Client: A tryptophan sits in the helical part of the site I want to bind, on a DUF4019 domain-containing protein from Gammaproteobacteria.

The target is: MQKLFAIVAAAALFGGCDFQSVDIDQPVAVADKFYGALKNGDGKTALAQFSPAFKAKETEWPRLLENMQRTYGPVTSVTLQNSSLASNGEDPCYLLTYAVQRRSLASTETLFLCARANVPPWLISGHSLTRADNHQSIAGGMLPSEIGVHVP

My starting minibinder is: MISLEEIIKELADASDNSVLFSVNITKEELKKLISELRKRGYKVYQLELFPDEDEDYYEAYLRVYKKEQ

Predicted starting complex, target first:
């Protein structure tokens, strides 16, 4: 993995800042809670992982997630495919990309997770979902412009 | 069926730059609605939910953005 490498090869740069060992573990744990809740049909716990700003803005998102589960079944597996560090202007954020399998639908989903003032908890500030079969995509909340706007 | 004018009015009244609409609509009506929105300059994203191929009406989600400016 040469890419370790970017971090660890940047280790020579600055003693391997350990961003991956410390910072990413927290947003990944929140994503694990979110998808674990979806696997178990626990909508309350899933929605609890979203920021207050997301919940205030995206009043239809709970119904969207519920209808996805009703139509395609529960989440059965998730695989982290990519991660990148970002900012929402003031707070550190991570953009996590997952391959998500529901019983009868595969999708690529992104979670934009931020920590206010770099202090836990990490909360989901943006969520996008792209169907693997027809590439239709929907996004909610705050996302980096490259992924928050999908043009068909 | 939700009307084009209702979408435009709700979007204009919204405080955010976009609104997510939940619709129950036929594929032909959805295609026409999206086409008309795009002709007027709105950006539109969609996610259709298809529980069964036999159903005439499908649940769909539309995110419609305000025009730039």
């Amino acid at each position: 993995m040469q890419k370790l490498f970017a971090i660890v090869a940047a280790a020579a740069l600055f003693g391997g800042c350990d961003f991956q060992s410390v910072d990413i573990d927290q947003p990944v744990a929140v994503a694990d809670k979110f998808y674990g809740a979806l696997k178990n049909g626990d909508g309350k716990t899933a929605l609890a992982q979203f920021s207050p700003a997301f919940k205030a803005k995206e009043t239809e998102w709970p119904r969207l997630l519920e209808n996805m589960q009703r139509t395609y079944g529960p989440v059965t597996s998730v695989t982290l495919q990519n991660s990148s560090l970002a900012s929402n202007g003031e707070d550190p954020c991570y953009l996590l990309t997952y391959a998500v399998q529901r019983r009868s639908l595969a999708s690529t989903e992104t979670l934009f997770l931020c920590a206010r003032a770099n202090v836990p908890p990490w909360l989901i500030s943006g969520h996008s979902l792209t169907r693997a079969d027809n590439h239709q995509s929907i996004a909610g909340g705050m996302l980096p412009s490259e992924i928050g706007v999908h043009v068909p | 069926m939700i009307s084009l004018e209702e979408i435009i009015k709700e979007l204009a009244d919204a405080s955010d730059n976009s609104v997510l609409f939940s619709v129950n609509i036929t594929k032909e009506e959805l295609k026409k609605l999206i086409s008309e929105l795009r002709k007027r300059g709105y950006k539109v994203y969609q996610l259709e939910l298809f529980p069964d191929e036999d159903e005439d009406y499908y649940e769909a989600y539309l995110r419609v953005y305000k025009k730039e400016q």

Consultant: Every structure and outcome I describe comes from computation, with nothing measured.

Client: Should I prioritize leucine 62 to alanine in the binder?

Consultant: No, predicted binding falls. Leu62, on the third strand, only grazes target Ile138, and alanine has no steady contact. The binder shifts and its Gln46 loses backbone pairing with target Ser137, so the effect may be indirect. The starting design remains the incumbent, the best so far.

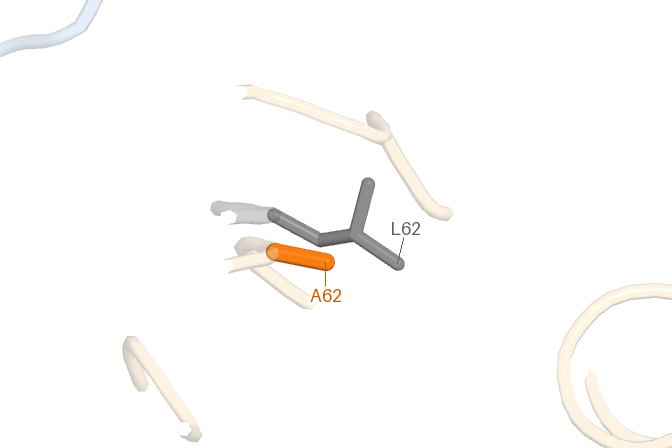
Leucine 62 to alanine, old side chain gray and new orange, with no target residue (otherwise blue) near enough to draw. Dashes in these pictures mark polar contacts in a single prediction; the text follows the consensus of the predictions, so the two can differ.

Client: How would you tag aspartate 16 to tyrosine with tyrosine 61 to phenylalanine: better, worse or tie?

Consultant: Better, as modelled, and it becomes the incumbent. Loop residue 16 rests against target Lys57 either way. On the third strand, Phe61 gives up a hydrogen bond to target Asn67, keeps Leu64 and adds Arg63. The pose shifts, and binder Glu48 gains a salt bridge to target Arg131. Neither replacement can be credited alone.

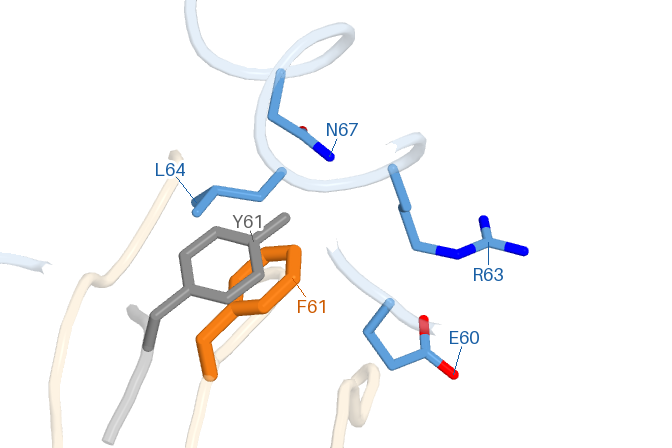
Tyrosine 61 to phenylalanine, with target Glu60, Arg63, Leu64 and Asn67.

Client: What's the verdict on glutamate 48 to aspartate?

Consultant: Unfavourable, with weaker predicted binding. This second-strand residue trades its salt bridge to target Arg131 and packing against Ile138 for hydrogen bonds, mostly through its backbone. The charge is unchanged, so the shorter reach probably matters. Glu48 stays.

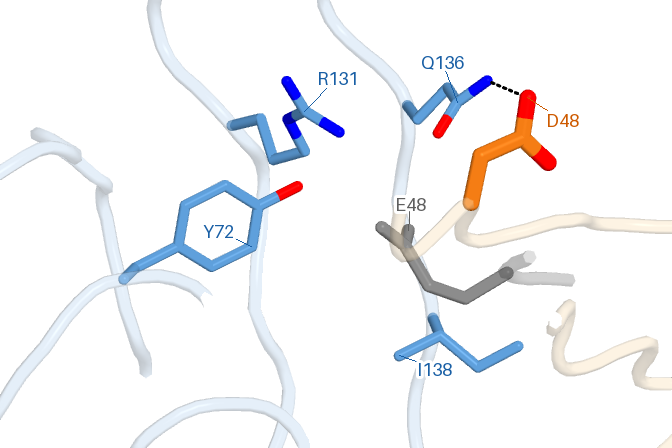
Glutamate 48 to aspartate, with target Tyr72, Arg131, Gln136 and Ile138.

Client: Does tyrosine 45 to leucine with phenylalanine 61 to glutamine make a better or worse binder?

Consultant: A far worse one, by prediction. Loop residue 45 loses target Val151, while Gln61 keeps target Leu64 but loses Arg63. Removing either ring could be responsible, and neither replacement is kept.

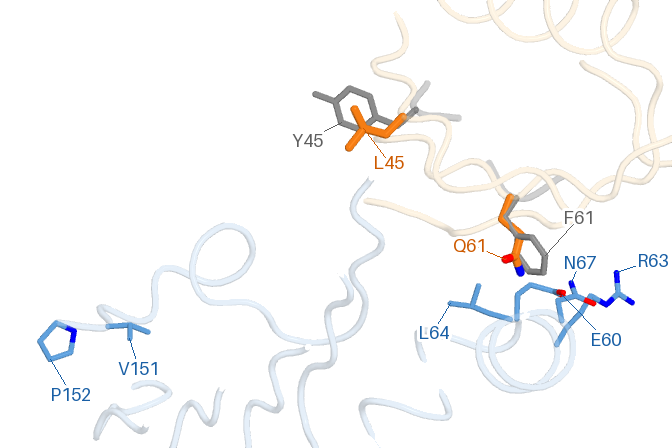
Phenylalanine 61 to glutamine and tyrosine 45 to leucine, with target Arg63, Leu64 and Val151.

Client: How do tyrosine 16 to glutamine and proline 51 to glutamine affect recognition?

Consultant: Predicted recognition is compromised, so the incumbent stands. Gln16 still lies against target Lys57, while second-strand residue 51 loses a faint touch on target Arg70. The binder moves and its Glu48 salt bridge breaks. Tyrosine's ring or proline's rigidity may have steadied the pose.

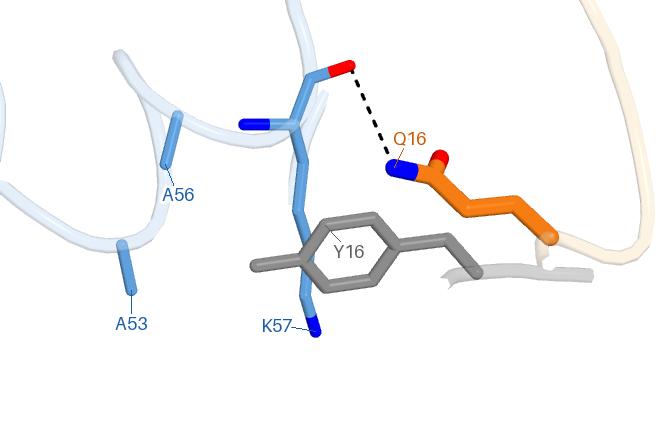
Tyrosine 16 to glutamine, with target Ala53, Ala56 and Lys57.

Client: Is glutamate 59 to aspartate a favourable change?

Consultant: Yes, favourable in the prediction, and it is carried forward. On the third strand, Glu59 pairs with target Arg63 and hydrogen-bonds to Asn67. Asp59 forms salt bridges with target Arg63 and Arg70, suggesting that the shorter acid sits better between those positive charges.

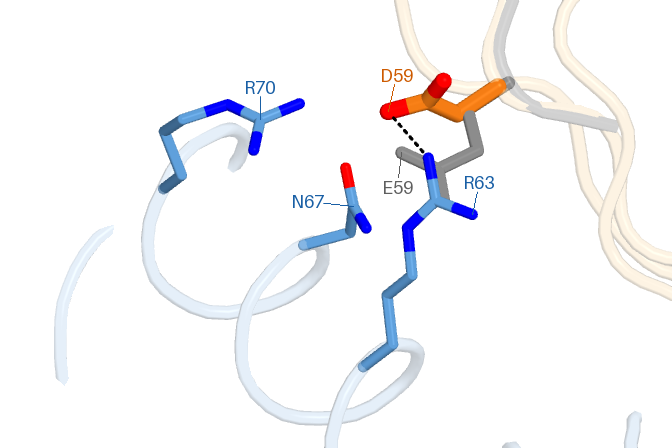
Glutamate 59 to aspartate, with target Arg63, Asn67 and Arg70.

Client: Should I prioritize leucine 20 to lysine with phenylalanine 61 to isoleucine?

Consultant: No, expected binding falls sharply. In the incumbent, first-strand Leu20 lies against target Glu60 and Trp61, and Phe61 against target Arg63 and Leu64. The variant cannot be placed reliably, so its contacts are unknown. Burying a charge and losing a ring are both plausible costs.

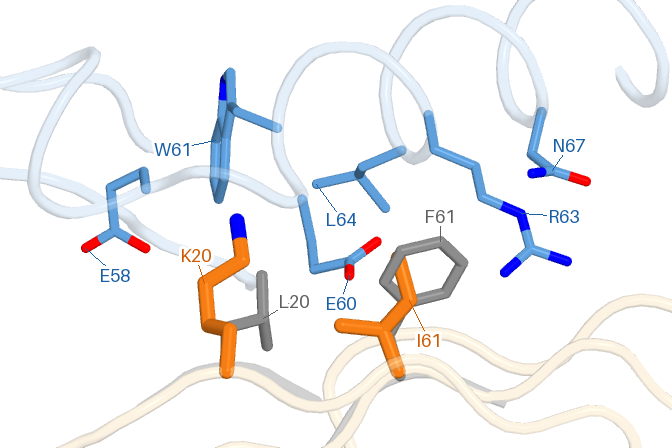
Leucine 20 to lysine and phenylalanine 61 to isoleucine, laid onto the earlier pose beside target Glu60, Trp61, Arg63 and Leu64.

Client: Better, worse or tie for glutamate 48 to lysine with proline 51 to glutamine?

Consultant: Far worse, as computed. Lys48 forfeits the salt bridge and brings a positive charge near target Arg131, while Gln51 loses light contact with target Arg70 and Thr71. The pose shifts too. Charge reversal is a likely cause, though it isn't isolated.

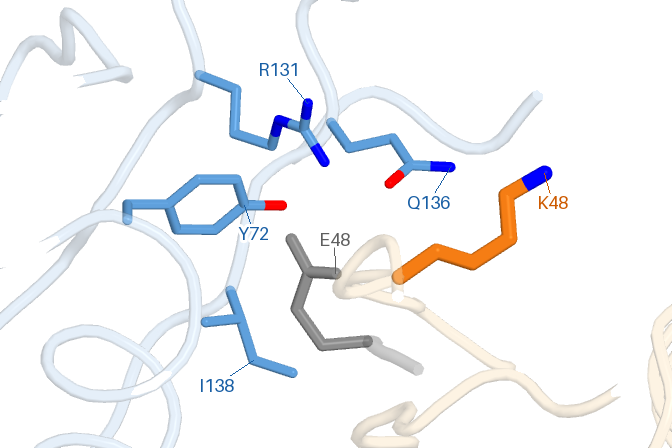
Glutamate 48 to lysine, with target Arg131, Gln136 and Ile138.

Client: What's the verdict on phenylalanine 50 to histidine with phenylalanine 61 to asparagine?

Consultant: Very unfavourable, with much weaker predicted binding. Second-strand Phe50 nestles among target Leu64, Asn67, Met68 and Thr71, whereas histidine only skims Thr71 and Tyr72. Asn61 keeps just target Leu64. This helical surface seems to prefer large nonpolar rings, and both phenylalanines stay.

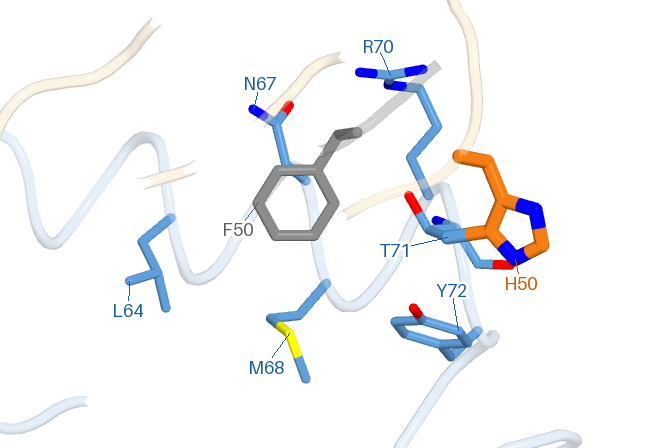
Phenylalanine 50 to histidine, with target Leu64, Asn67, Met68, Thr71 and Tyr72.

Client: Does leucine 4 to alanine with tyrosine 45 to proline give a better or worse binder?

Consultant: A better one in the model, and the new incumbent. Neither position 4, in the first helix, nor position 45 has a steady target contact just before or after, so their own contacts don't explain it. Neighbouring Gln46 gains packing against target Ile138 and a hydrogen bond to the Ala139 backbone. Proline may set up the adjoining strand, but Ala4 could contribute.

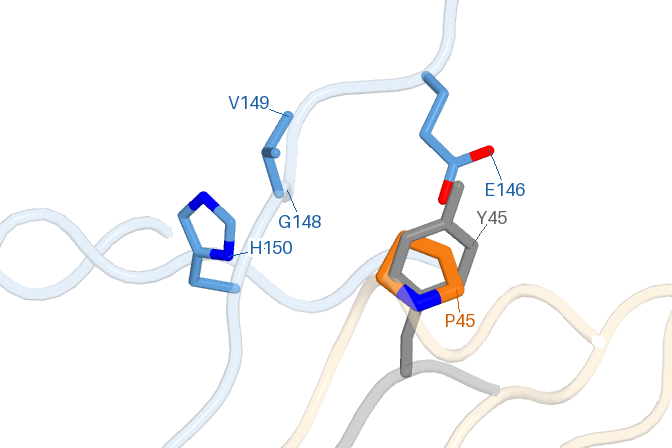
Tyrosine 45 to proline, with target Glu146, Val149 and His150.

Client: What happens to recognition with glutamate 48 to glutamine and phenylalanine 50 to leucine?

Consultant: It is predicted to suffer, so both are dropped. Gln48 still reaches target Ile138 but, being neutral, cannot form the salt bridge to Arg131. The smaller Leu50 keeps target Asn67, Met68 and Tyr72 but loses Leu64 and Thr71. Either loss could matter.

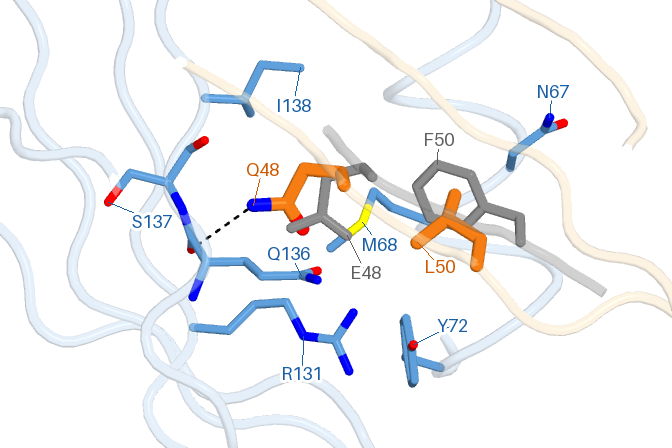
Phenylalanine 50 to leucine and glutamate 48 to glutamine, with target Met68, Tyr72, Arg131 and Ile138.

Client: Is arginine 38 to glutamine favourable?

Consultant: Neutral, with about the same predicted binding. Neither side chain at this second-helix position steadily touches the target, which probably explains it. The incumbent keeps Arg38.

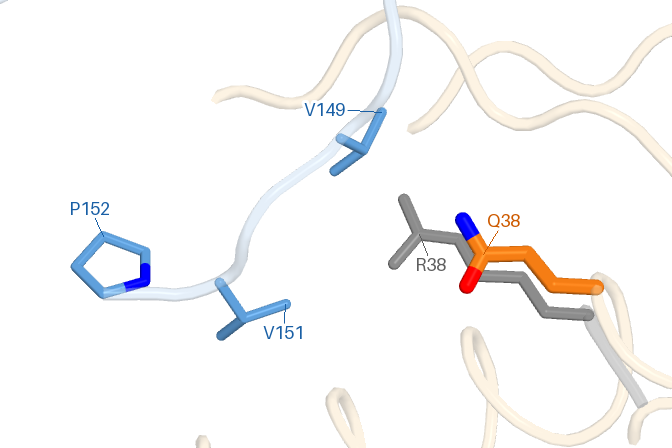
Arginine 38 to glutamine, with target Val149, Val151 and Pro152.

Client: Should I prioritize leucine 47 to lysine with glutamate 48 to asparagine?

Consultant: No, computed binding drops steeply. Second-strand residue 47 only brushes the target in either form. Asn48 keeps target Ile138 but loses the bridge to Arg131, and binder Gln46 lets go of target Ile138 and Ala139. The missing charge is again a suspect.

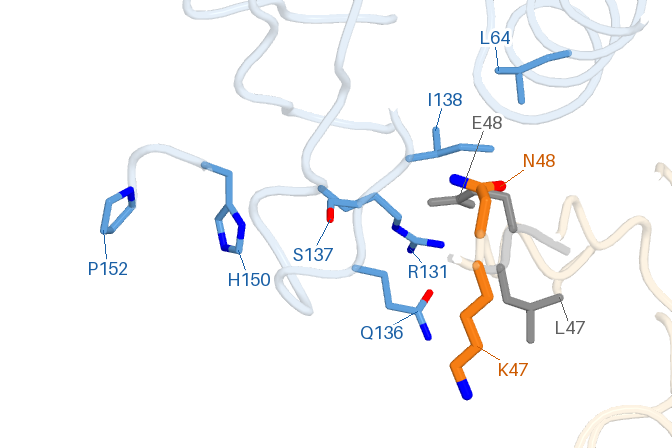
Glutamate 48 to asparagine and leucine 47 to lysine, with target Arg131, Gln136, Ser137 and Ile138.

Client: Which tag fits proline 45 to glutamate: better, worse or tie?

Consultant: Worse, by a large predicted margin. Neither residue holds the target directly, yet the pose shifts and binder Gln46 loses target Ile138 and Ala139. That supports a role for proline in shaping the loop, although the added charge may also hurt. Pro45 stays.

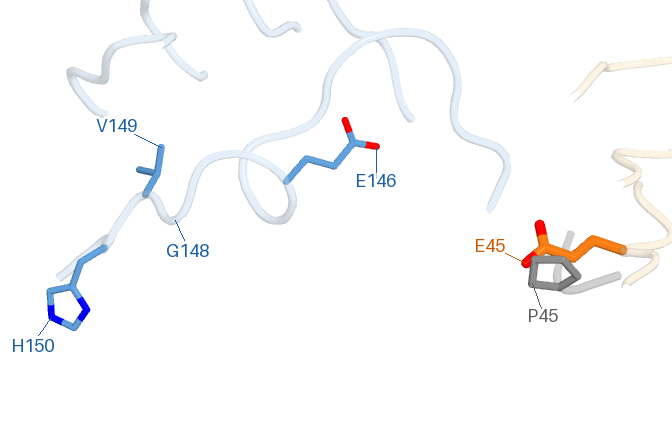
Proline 45 to glutamate, with target Glu146, Val149 and His150.

Client: How do valine 44 to isoleucine and arginine 63 to glutamate affect recognition?

Consultant: It is severely compromised in the prediction, with no dependable placement. Loop residue Val44 has no steady contact. The binder's third-strand Arg63, though near positive target Lys57, pairs with target Glu58 and hydrogen-bonds to the Ala139 backbone. Glutamate would plausibly repel Glu58, but Ile44 cannot be cleared of blame.

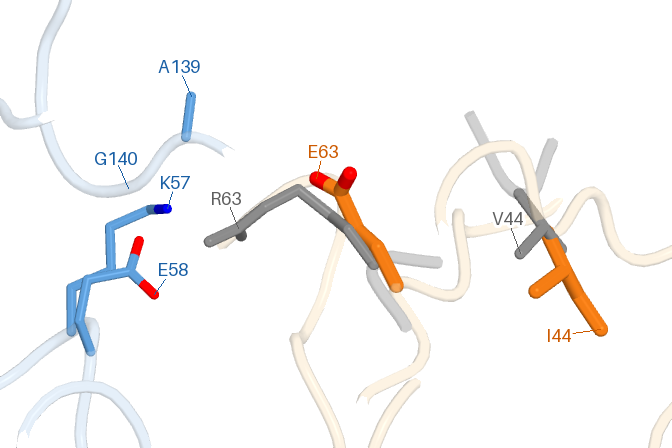
Arginine 63 to glutamate and valine 44 to isoleucine, laid onto the earlier pose beside target Lys57, Glu58 and Ala139.

Client: Is serine 22 to alanine with leucine 47 to lysine favourable?

Consultant: Neither favourable nor harmful, as modelled, so the incumbent stands. First-strand Ala22 keeps target Glu60 and swaps a hydrogen bond with target Arg63 for packing. Residue 47 still just grazes target Gln136. Since Lys47 is tolerated here, Asn48 looks the likelier culprit in their earlier pairing.

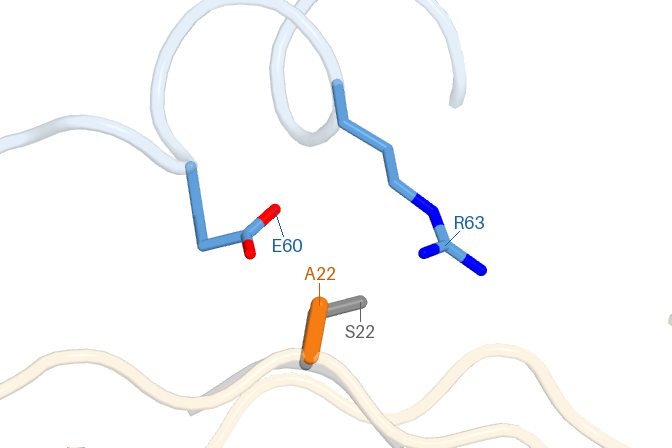
Serine 22 to alanine, with target Glu60 and Arg63.

Client: Which design is best overall?

Consultant: The one carrying Ala4, Tyr16, Pro45, Asp59 and Phe61. It is predicted to bind far better than the start, with a confidently modelled interface.

Its sequence is: MISAEEIIKELADASYNSVLFSVNITKEELKKLISELRKRGYKVPQLELFPDEDEDYYDAFLRVYKKEQ

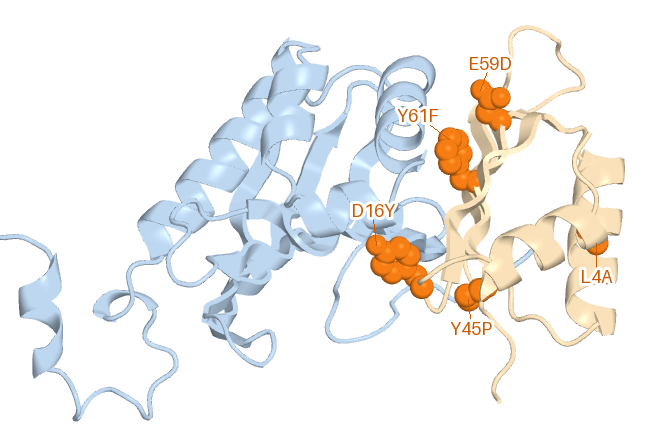
The final complex, target pale blue and binder pale orange, with side chains that differ from the start as orange spheres.

Client: What does this target want from a binder?

Consultant: The predictions favour nonpolar side chains against its helical surface: binder Phe50 by target Leu64, Met68 and Tyr72, binder Phe61 by target Leu64, and binder Leu20 by target Trp61. Around those they favour matched charges of suitable length, with binder Glu48, Asp59 and Arg63 meeting target Arg131, Arg70 and Glu58 respectively. They also favour keeping Tyr16 and Pro45 in the binder's loops, while positions 22, 38 and 47 appear more tolerant.

They disfavour shortening or neutralizing binder Glu48, reversing the charge at 48 or 63, putting polar residues at 20, 50 or 61, placing glutamate at 45, and trimming Leu62. Much of this rests on paired replacements, so the clearest single preferences are Pro45, Glu48, Asp59 and Leu62.